Biochemist: The target is peptide-methionine (R)-S-oxide reductase: MVEKIEKSEEEWKQILSRDEFLVLRKKGTEPAFTGKYYDLKEKGTYLCAACGQELFSSEDKYDSGTGWPSFTKPISEDRVIRKVDNSYFMQRTEVLCSRCGSHLGHVFDDGPKPTGERFCMNSISLDFKKEE

The starting nanobody, numbered sequentially, is: QVQLVESGGGLVQPGGSLRLSCAASGFTVEDYDMAWFRQAPGKEREGVSWLSALFDRATYVDSVKDRFTISRHNANNTVYLQMNMLKPEDTAIYYCAAYDYRLGPPRSHDEYYWGQGTQVTVSS

Structure prediction before any mutation:
């Protein structure tokens, strides 16, 4: 069970960089191929940039060719919250950090086996902790 | 109907300059992520420059940084790519692309709107 962190949006605005706030709290999306992590190959763990919760392992990362960092699954299902969004006559599923509620990206059903899922994340929503 | 029309390509000598235009209709260019891609003969299409609507910021691949400038002109709903100090390796078809970032990340670049492209040839 993940212990929640609650801060006001003004508190988050003071802690996060402008770009981080716009993505993590205001649900922005970075342009493809501009982020730090879409082509990173190093072993390690991806953390929520807002709260530091471990979210994804490099072992579950793959090159989707989309220009966003892509994962087949989170480290554990309790690290993320999935929210269905039916906006724009398209069904999309938003992925949030379960600890702080920050926007991470979306999950799609076009991923590789065995999960069939592609967690398409914003690099700005993630920090990387290199494996030692 | 979203439409993107590129113009301004042509033949130029190394070291020269060109300004590409992308006239947009069906949406307002300041509300969309705008980008330039290029495709050299026998190569895959690659990103060159992006103008983020959310961040109001330009980004460039390293090979064109400090030589190319992406900009937009809202009054005529047009995006530009100013290309200076052109090199033979810049020879390609240049494509304008647009994406409504409020939809979240696309599944692929097929969800982008694309222009038909304009040829840039830098002769040695």
């Amino acid at each position: 069970m993940v212990e929640k962190i609650e801060k006001s949006e003004e508190e988050w605005k003071q802690i996060l960089s402008r770009d981080e706030f716009l993505v993590l709290r205001k649900k922005g999306t970075e342009p493809a191929f501009t982020g730090k992590y879409y082509d990173l190959k190093e072993k390690g763990t991806y953390l929520c940039a807002a709260c530091g919760q471990e979210l994804f392992s490099s072992e579950d990362k793959y090159d989707s060719g989309t220009g966003w960092p892509s994962f087949t699954k989170p480290i554990s299902e309790d690290r993320v919250i999935r929210k269905v969004d039916n906006s724009y006559f398209m069904q999309r599923t938003e992925v949030l950090c379960s600890r702080c509620g920050s926007h991470l990206g979306h999950v799609f059903d076009d991923g590789p086996k065995p999960t069939g899922e592609r967690f398409c994340m914003n690099s700005i929503s993630l920090d990387f902790k290199k494996e030692e | 109907q979203v439409q993107l029309v590129e113009s301004g390509g042509g033949l130029v000598q190394p070291g020269g300059s060109l300004r590409l235009s992308c006239a947009a209709s069906g949406f307002t260019v300041e509300d969309y992520d705008m980008a330039w891609f290029r495709q050299a003969p026998g190569k895959e299409r690659e990103g060159v420059s992006w103008l983020s609507a959310l961040f109001d910021r330009a980004t460039y691949v390293d090979s064109v940084k400090d030589r190319f400038t992406i900009s937009r002109h809202n009054a005529n709903n047009t995006v530009y790519l100013q290309m200076n100090m052109l090199k033979p390796e810049d020879t390609a078809i240049y494509y304008c692309a647009a994406y409504d970032y409020r939809l979240g990340p696309p599944r692929s670049h097929d969800e982008y709107y694309w222009g038909q492209g304009t040829q840039v040839t830098v002769s040695s």

Structural biologist: Every structure and binding outcome here is computed, with no affinity measurement behind it.

Biochemist: What happens with leucine in place of Ser52 and tyrosine in place of Arg57, in the nanobody's CDR2?

Structural biologist: Predicted affinity decreases. Ser52 sits against target Pro31, and Arg57 forms a salt bridge with target Asp19, despite the like charge of neighboring Arg18. The mutant has no reliable pose, so the cause is unclear.

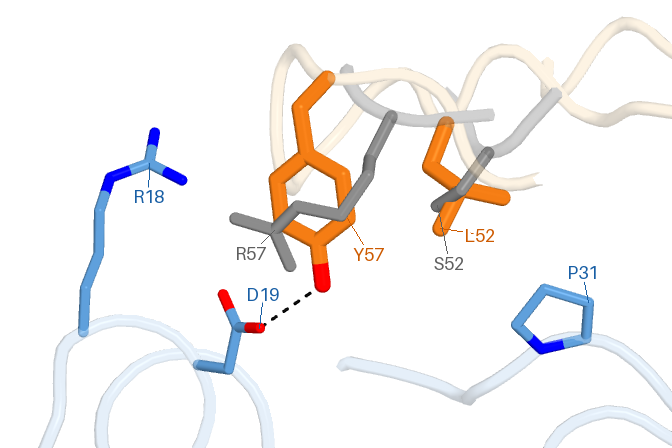
Leucine 52 and tyrosine 57 near target Arg18, Asp19 and Pro31, with old side chains gray, new ones orange and target residues blue. These views use one predicted model apiece and draw its polar contacts as dashes; the text counts only contacts that most of the models share.

Biochemist: And serine in place of both Leu54 and CDR3's Pro105?

Structural biologist: The calculation disfavors that, and the pose is uncertain. Leu54 covers target Leu22 and Gly28, while Pro105 meets target Thr29, Trp68, His106 and Cys120. Small polar serines probably replace that nonpolar contact poorly.

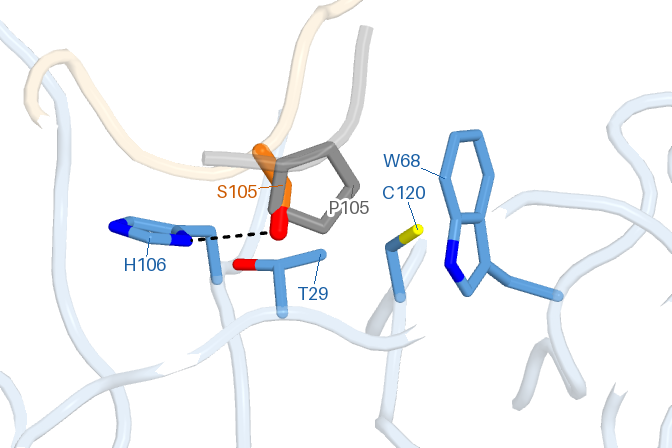
Serine in place of Pro105, with target Thr29, Trp68, His106 and Cys120.

Biochemist: Tryptophan in place of Phe55, with valine in place of Tyr112?

Structural biologist: The modelled interaction gets much weaker. Phe55 nestles among target Asp19, Leu22, Val23, Glu30, Pro31 and Ile124, whereas Tyr112 only grazes the target. The larger ring may not fit, though no dependable pose shows this.

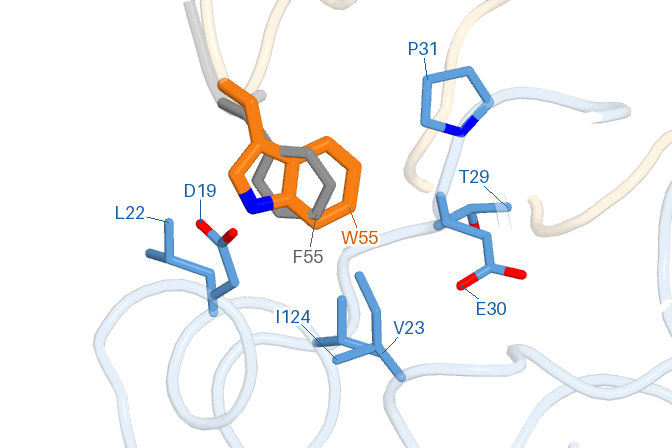
Tryptophan in place of Phe55, with target Leu22, Val23, Pro31 and Ile124.

Biochemist: What about alanine in place of Ser52 and serine in place of Phe55?

Structural biologist: That is far inferior by the score, with no convincing placement. Alanine removes only a hydroxyl, so I suspect the loss of Phe55's ring from its largely hydrophobic patch.

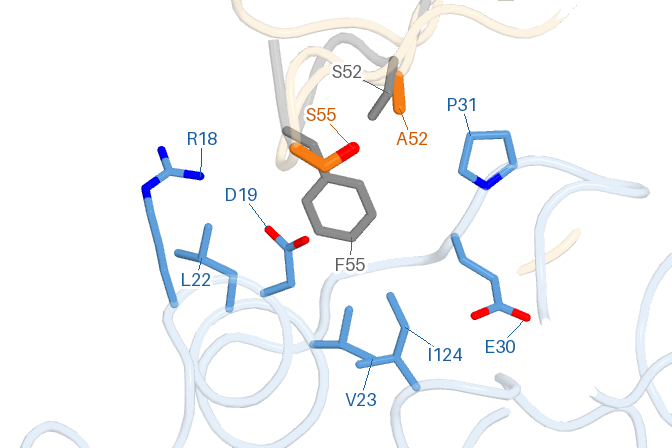
Alanine 52 and serine 55 near target Leu22, Val23, Pro31 and Ile124.

Biochemist: Arginine in place of Phe55, and tryptophan in place of Pro105?

Structural biologist: Predicted affinity decreases sharply. One mutation brings charge to that hydrophobic patch, and the other puts a bulky ring where proline meets target Trp68. Either could be responsible, and the pose is unresolved.

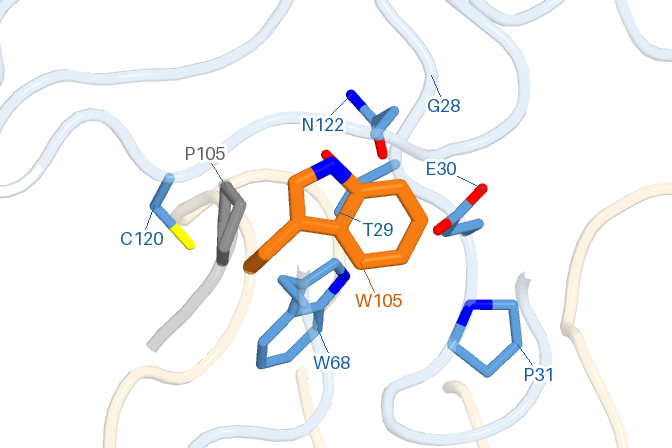
Tryptophan in place of Pro105, overlaid on the earlier pose near target Thr29, Trp68 and Cys120.

Biochemist: Methionine in place of Pro105, with asparagine in place of Ser108?

Structural biologist: This is predicted to improve binding greatly, and it becomes the current lead. Methionine keeps proline's contacts, including the backbone hydrogen bond to target Arg92, and also reaches target Gly105, Met121 and Asn122. Its flexible, nonpolar chain plausibly fills the site better. Position 108 makes no lasting contact before or after, but could contribute indirectly.

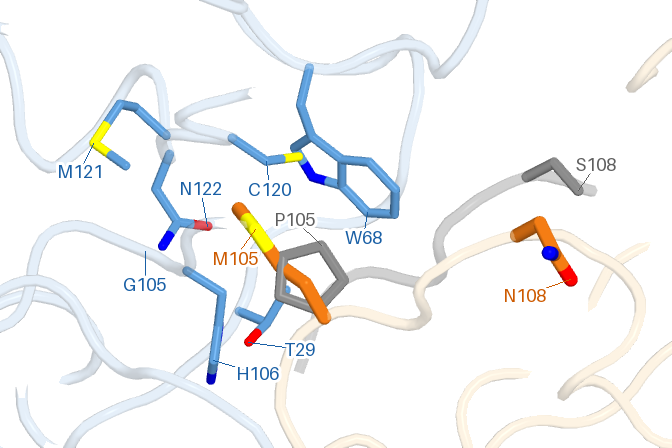
Methionine 105 and asparagine 108, with target Trp68, Cys120, Met121 and Asn122.

Biochemist: From there, methionine in place of Leu54 and asparagine in place of Arg107?

Structural biologist: The modelled interaction gets weaker. Met54 touches the same residues as leucine. Asn107 hydrogen-bonds to target Arg118 but gives up arginine's salt bridges to target Asp109 and Asp110, the likelier cost.

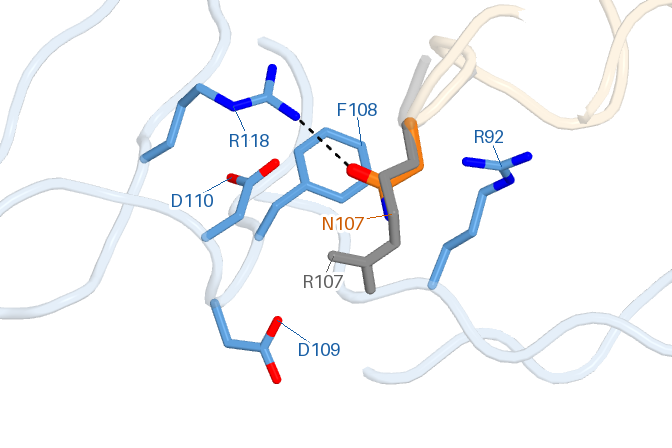
Asparagine in place of Arg107, with target Asp109, Asp110 and Arg118.

Biochemist: Tyrosine in place of Thr59, and leucine in place of Arg102?

Structural biologist: Predicted affinity is essentially unchanged, so the current lead stays. Tyr59 keeps threonine's contact with target Thr34 and adds Pro31, while Leu102 lets go of target Tyr88. The effects may cancel, or both be small.

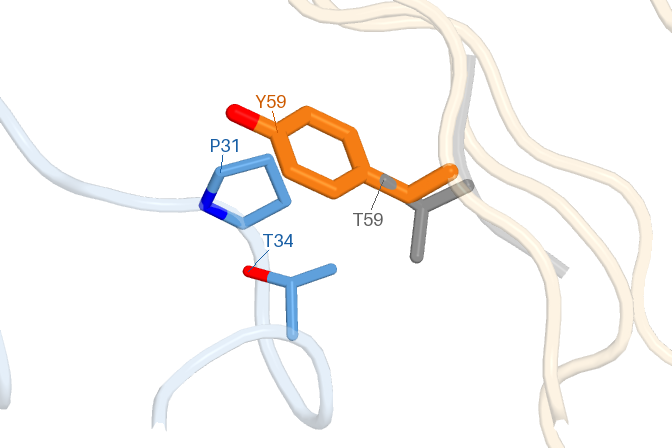
Tyrosine in place of Thr59, with target Pro31 and Thr34.

Biochemist: Tryptophan in place of Phe55, now with arginine in place of Thr59?

Structural biologist: The calculation strongly disfavors it. Arg59 still meets target Thr34, and Trp55 trades target Asp19 for Thr29. However, the nanobody's Ser52 and Met105 both lose contacts, suggesting that the extra bulk shifts the fit.

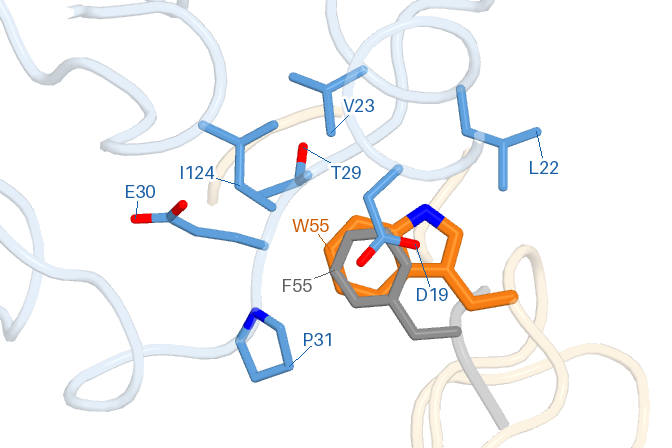
Tryptophan in place of Phe55, with target Asp19, Leu22, Thr29 and Pro31.

Biochemist: Arginine in place of Tyr99, and methionine in place of Arg107?

Structural biologist: That is predicted to impair binding severely. Tyr99's hydrogen bond to target Arg92 gives way to two neighboring positive charges. Met107 lies against target Met90 and Phe108 but cannot form arginine's salt bridges. Both mutations seem to spoil the electrostatic match.

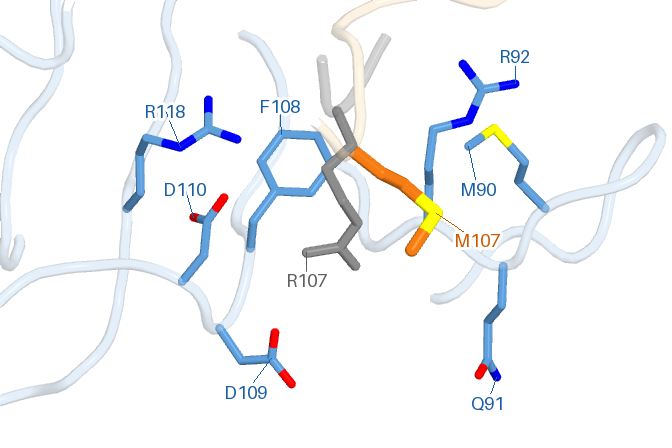
Methionine in place of Arg107, with target Met90, Phe108, Asp109 and Asp110.

Biochemist: Glutamine in place of Arg57, with leucine in place of Glu111?

Structural biologist: The mutant is much inferior by the score. Two salt bridges disappear, Arg57's to target Asp19 and Glu111's to target Arg92. Gln57 merely brushes the aspartate, and Leu111's new contact with target Met90 apparently cannot compensate.

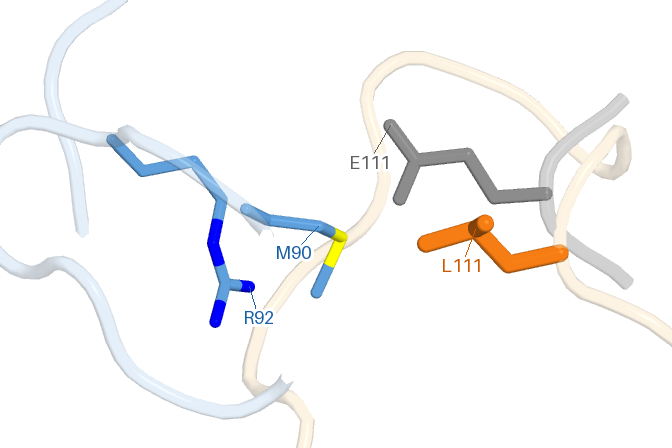
Leucine in place of Glu111, with target Met90 and Arg92.

Biochemist: Arginine in place of His109, and proline in place of the nanobody's Asp110?

Structural biologist: Predicted affinity increases, making this the current lead. Neither old residue holds the target steadily. Now Arg109 hydrogen-bonds to the backbone of target Gly65, and Pro110 rests on target Thr66 and Trp68, where a rigid nonpolar ring suits the aromatic surface. These additions seem to outweigh losses elsewhere, including Arg107's bridge to target Asp110.

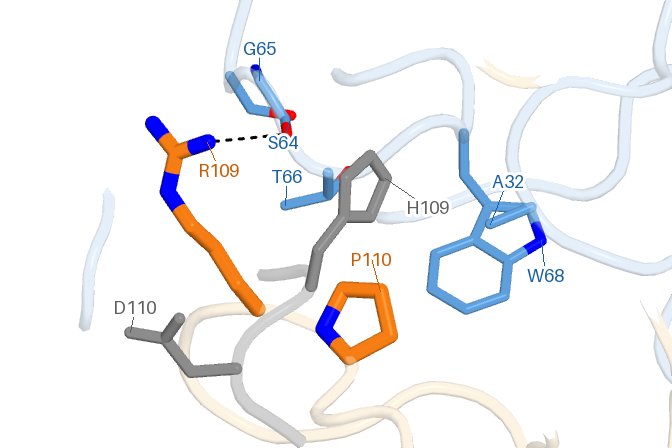
Arginine 109 and proline 110 near target Gly65, Thr66 and Trp68, with the old binder overlaid on the new pose.

Biochemist: Building on that, arginine in place of Ser52 and valine in place of Leu54?

Structural biologist: The modelled interaction becomes far weaker. Arginine may crowd target Pro31, and valine may fall short of target Leu22, but without a trustworthy pose both are guesses.

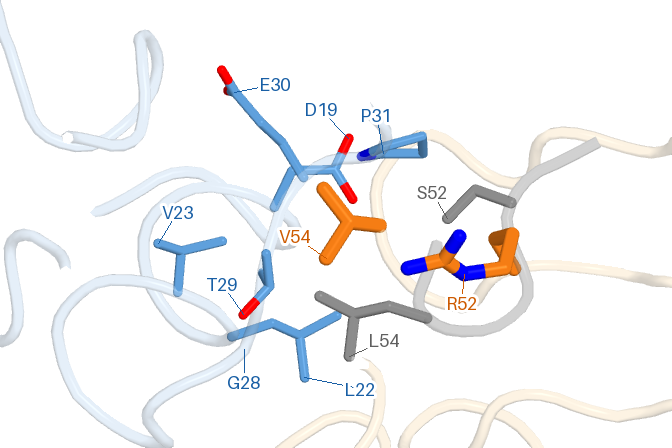
Arginine 52 and valine 54 near target Leu22, Gly28 and Pro31.

Biochemist: Leucine in place of Tyr101, and valine in place of Arg107?

Structural biologist: Predicted affinity decreases steeply. Leu101 loses tyrosine's packing and hydrogen bond at target Thr29. Val107 still touches target Phe108, but lacks the salt bridge to target Asp109 and the hydrogen bond to target Gln91's backbone. Both sites appear to need polar groups.

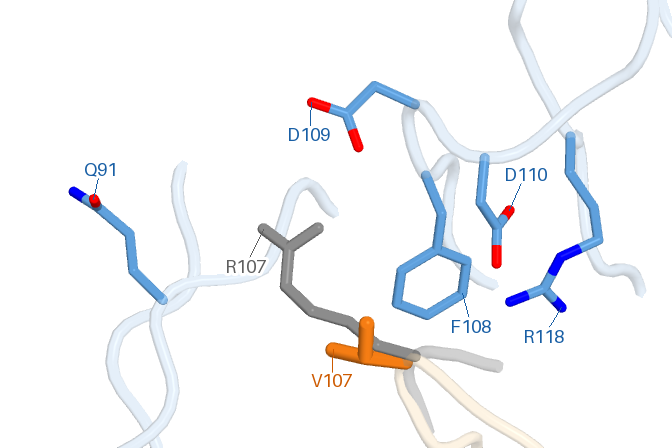
Valine in place of Arg107, with target Gln91, Phe108 and Asp109.

Biochemist: Proline back in place of Met105, with glutamate in place of Pro110?

Structural biologist: The calculation heavily disfavors this. Pro105 cannot reach target Gly105, Met121 or Asn122, and Glu110 leaves target Thr66 and Trp68. Polar bonds to target Arg92 return elsewhere, but seemingly cannot replace that packing.

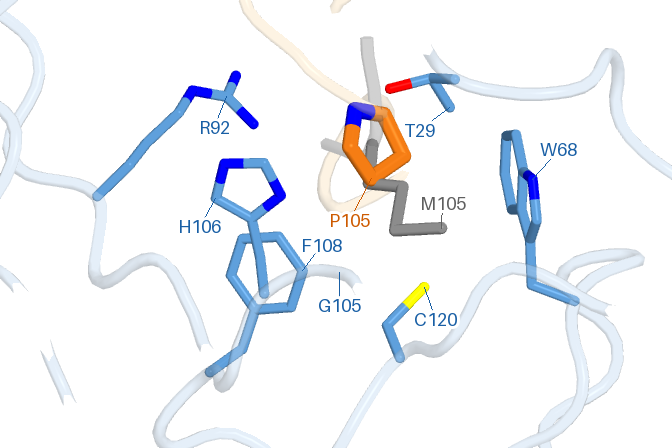
Proline in place of Met105, with target Thr29, Trp68, Gly105 and Cys120.

Biochemist: Asparagine in place of Arg57, and alanine in place of Arg102?

Structural biologist: That is superior by the score and becomes the current lead. Ala102 keeps the contact with target Tyr88, while Asn57 hardly reaches target Asp19, so that salt bridge appears dispensable. The contacts do not explain the gain.

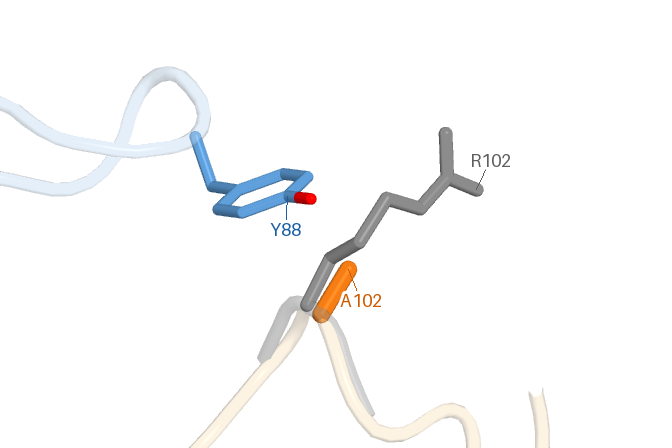
Alanine in place of Arg102, with target Tyr88.

Biochemist: Glutamine in place of Thr59, with aspartate in place of Arg107?

Structural biologist: This is predicted to impair binding greatly, and no clear pose emerges. Thr59 touches target Thr34, but I suspect the charge reversal more, since target Asp109 would face another acid instead of arginine.

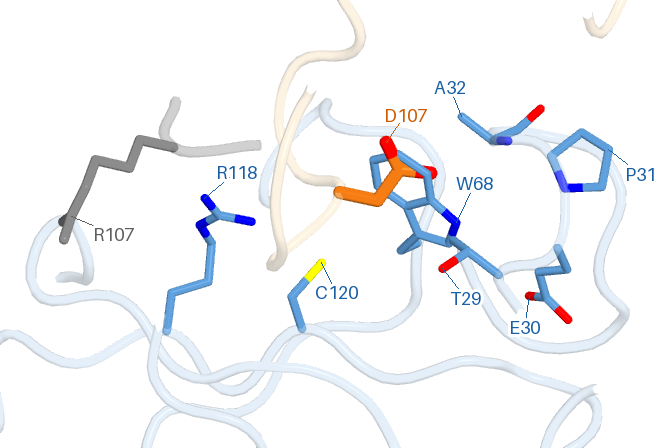
Aspartate in place of Arg107, overlaid on the earlier pose, with target Trp68, Arg118 and Cys120.

Biochemist: Which design is best overall?

Structural biologist: The current lead, carrying Asn57, Ala102, Met105, Asn108, Arg109 and Pro110. It has a confident modelled interface and is predicted to bind far better than the start: QVQLVESGGGLVQPGGSLRLSCAASGFTVEDYDMAWFRQAPGKEREGVSWLSALFDNATYVDSVKDRFTISRHNANNTVYLQMNMLKPEDTAIYYCAAYDYALGMPRNRPEYYWGQGTQVTVSS

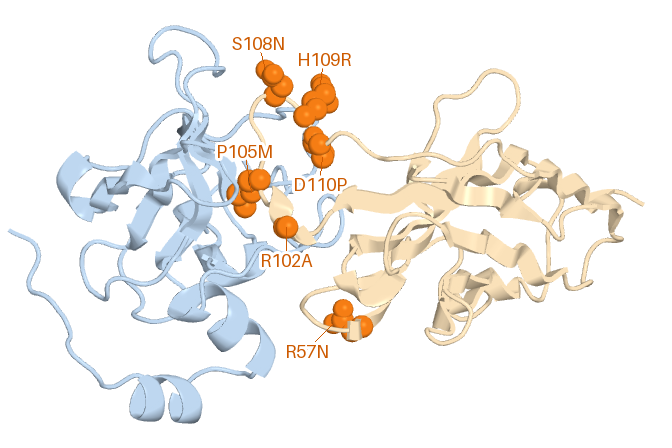
The final complex, with the target pale blue, the nanobody pale orange and its changed side chains as orange spheres.

Biochemist: So what does this target want from a binder?

Structural biologist: Mutations come in pairs, so single preferences are inferred. In CDR2, the predictions favor phenylalanine at 55 against target Val23, Pro31 and Ile124, supported by Trp50, a small Ser52 and Leu54. In CDR3, they favor flexible methionine at 105 between target Trp68 and Cys120, and proline at 110 on that same tryptophan. Tyr101 and Arg109 supply hydrogen bonds to the target's backbone, and Arg107 pairs with target Asp109. Positions 57 and 102 need no positive charge.

The predictions argue against bulk at 52, larger or polar residues at 55, serine or tryptophan at 105, removing the charge at 107 or 111, and placing a positive charge beside target Arg92.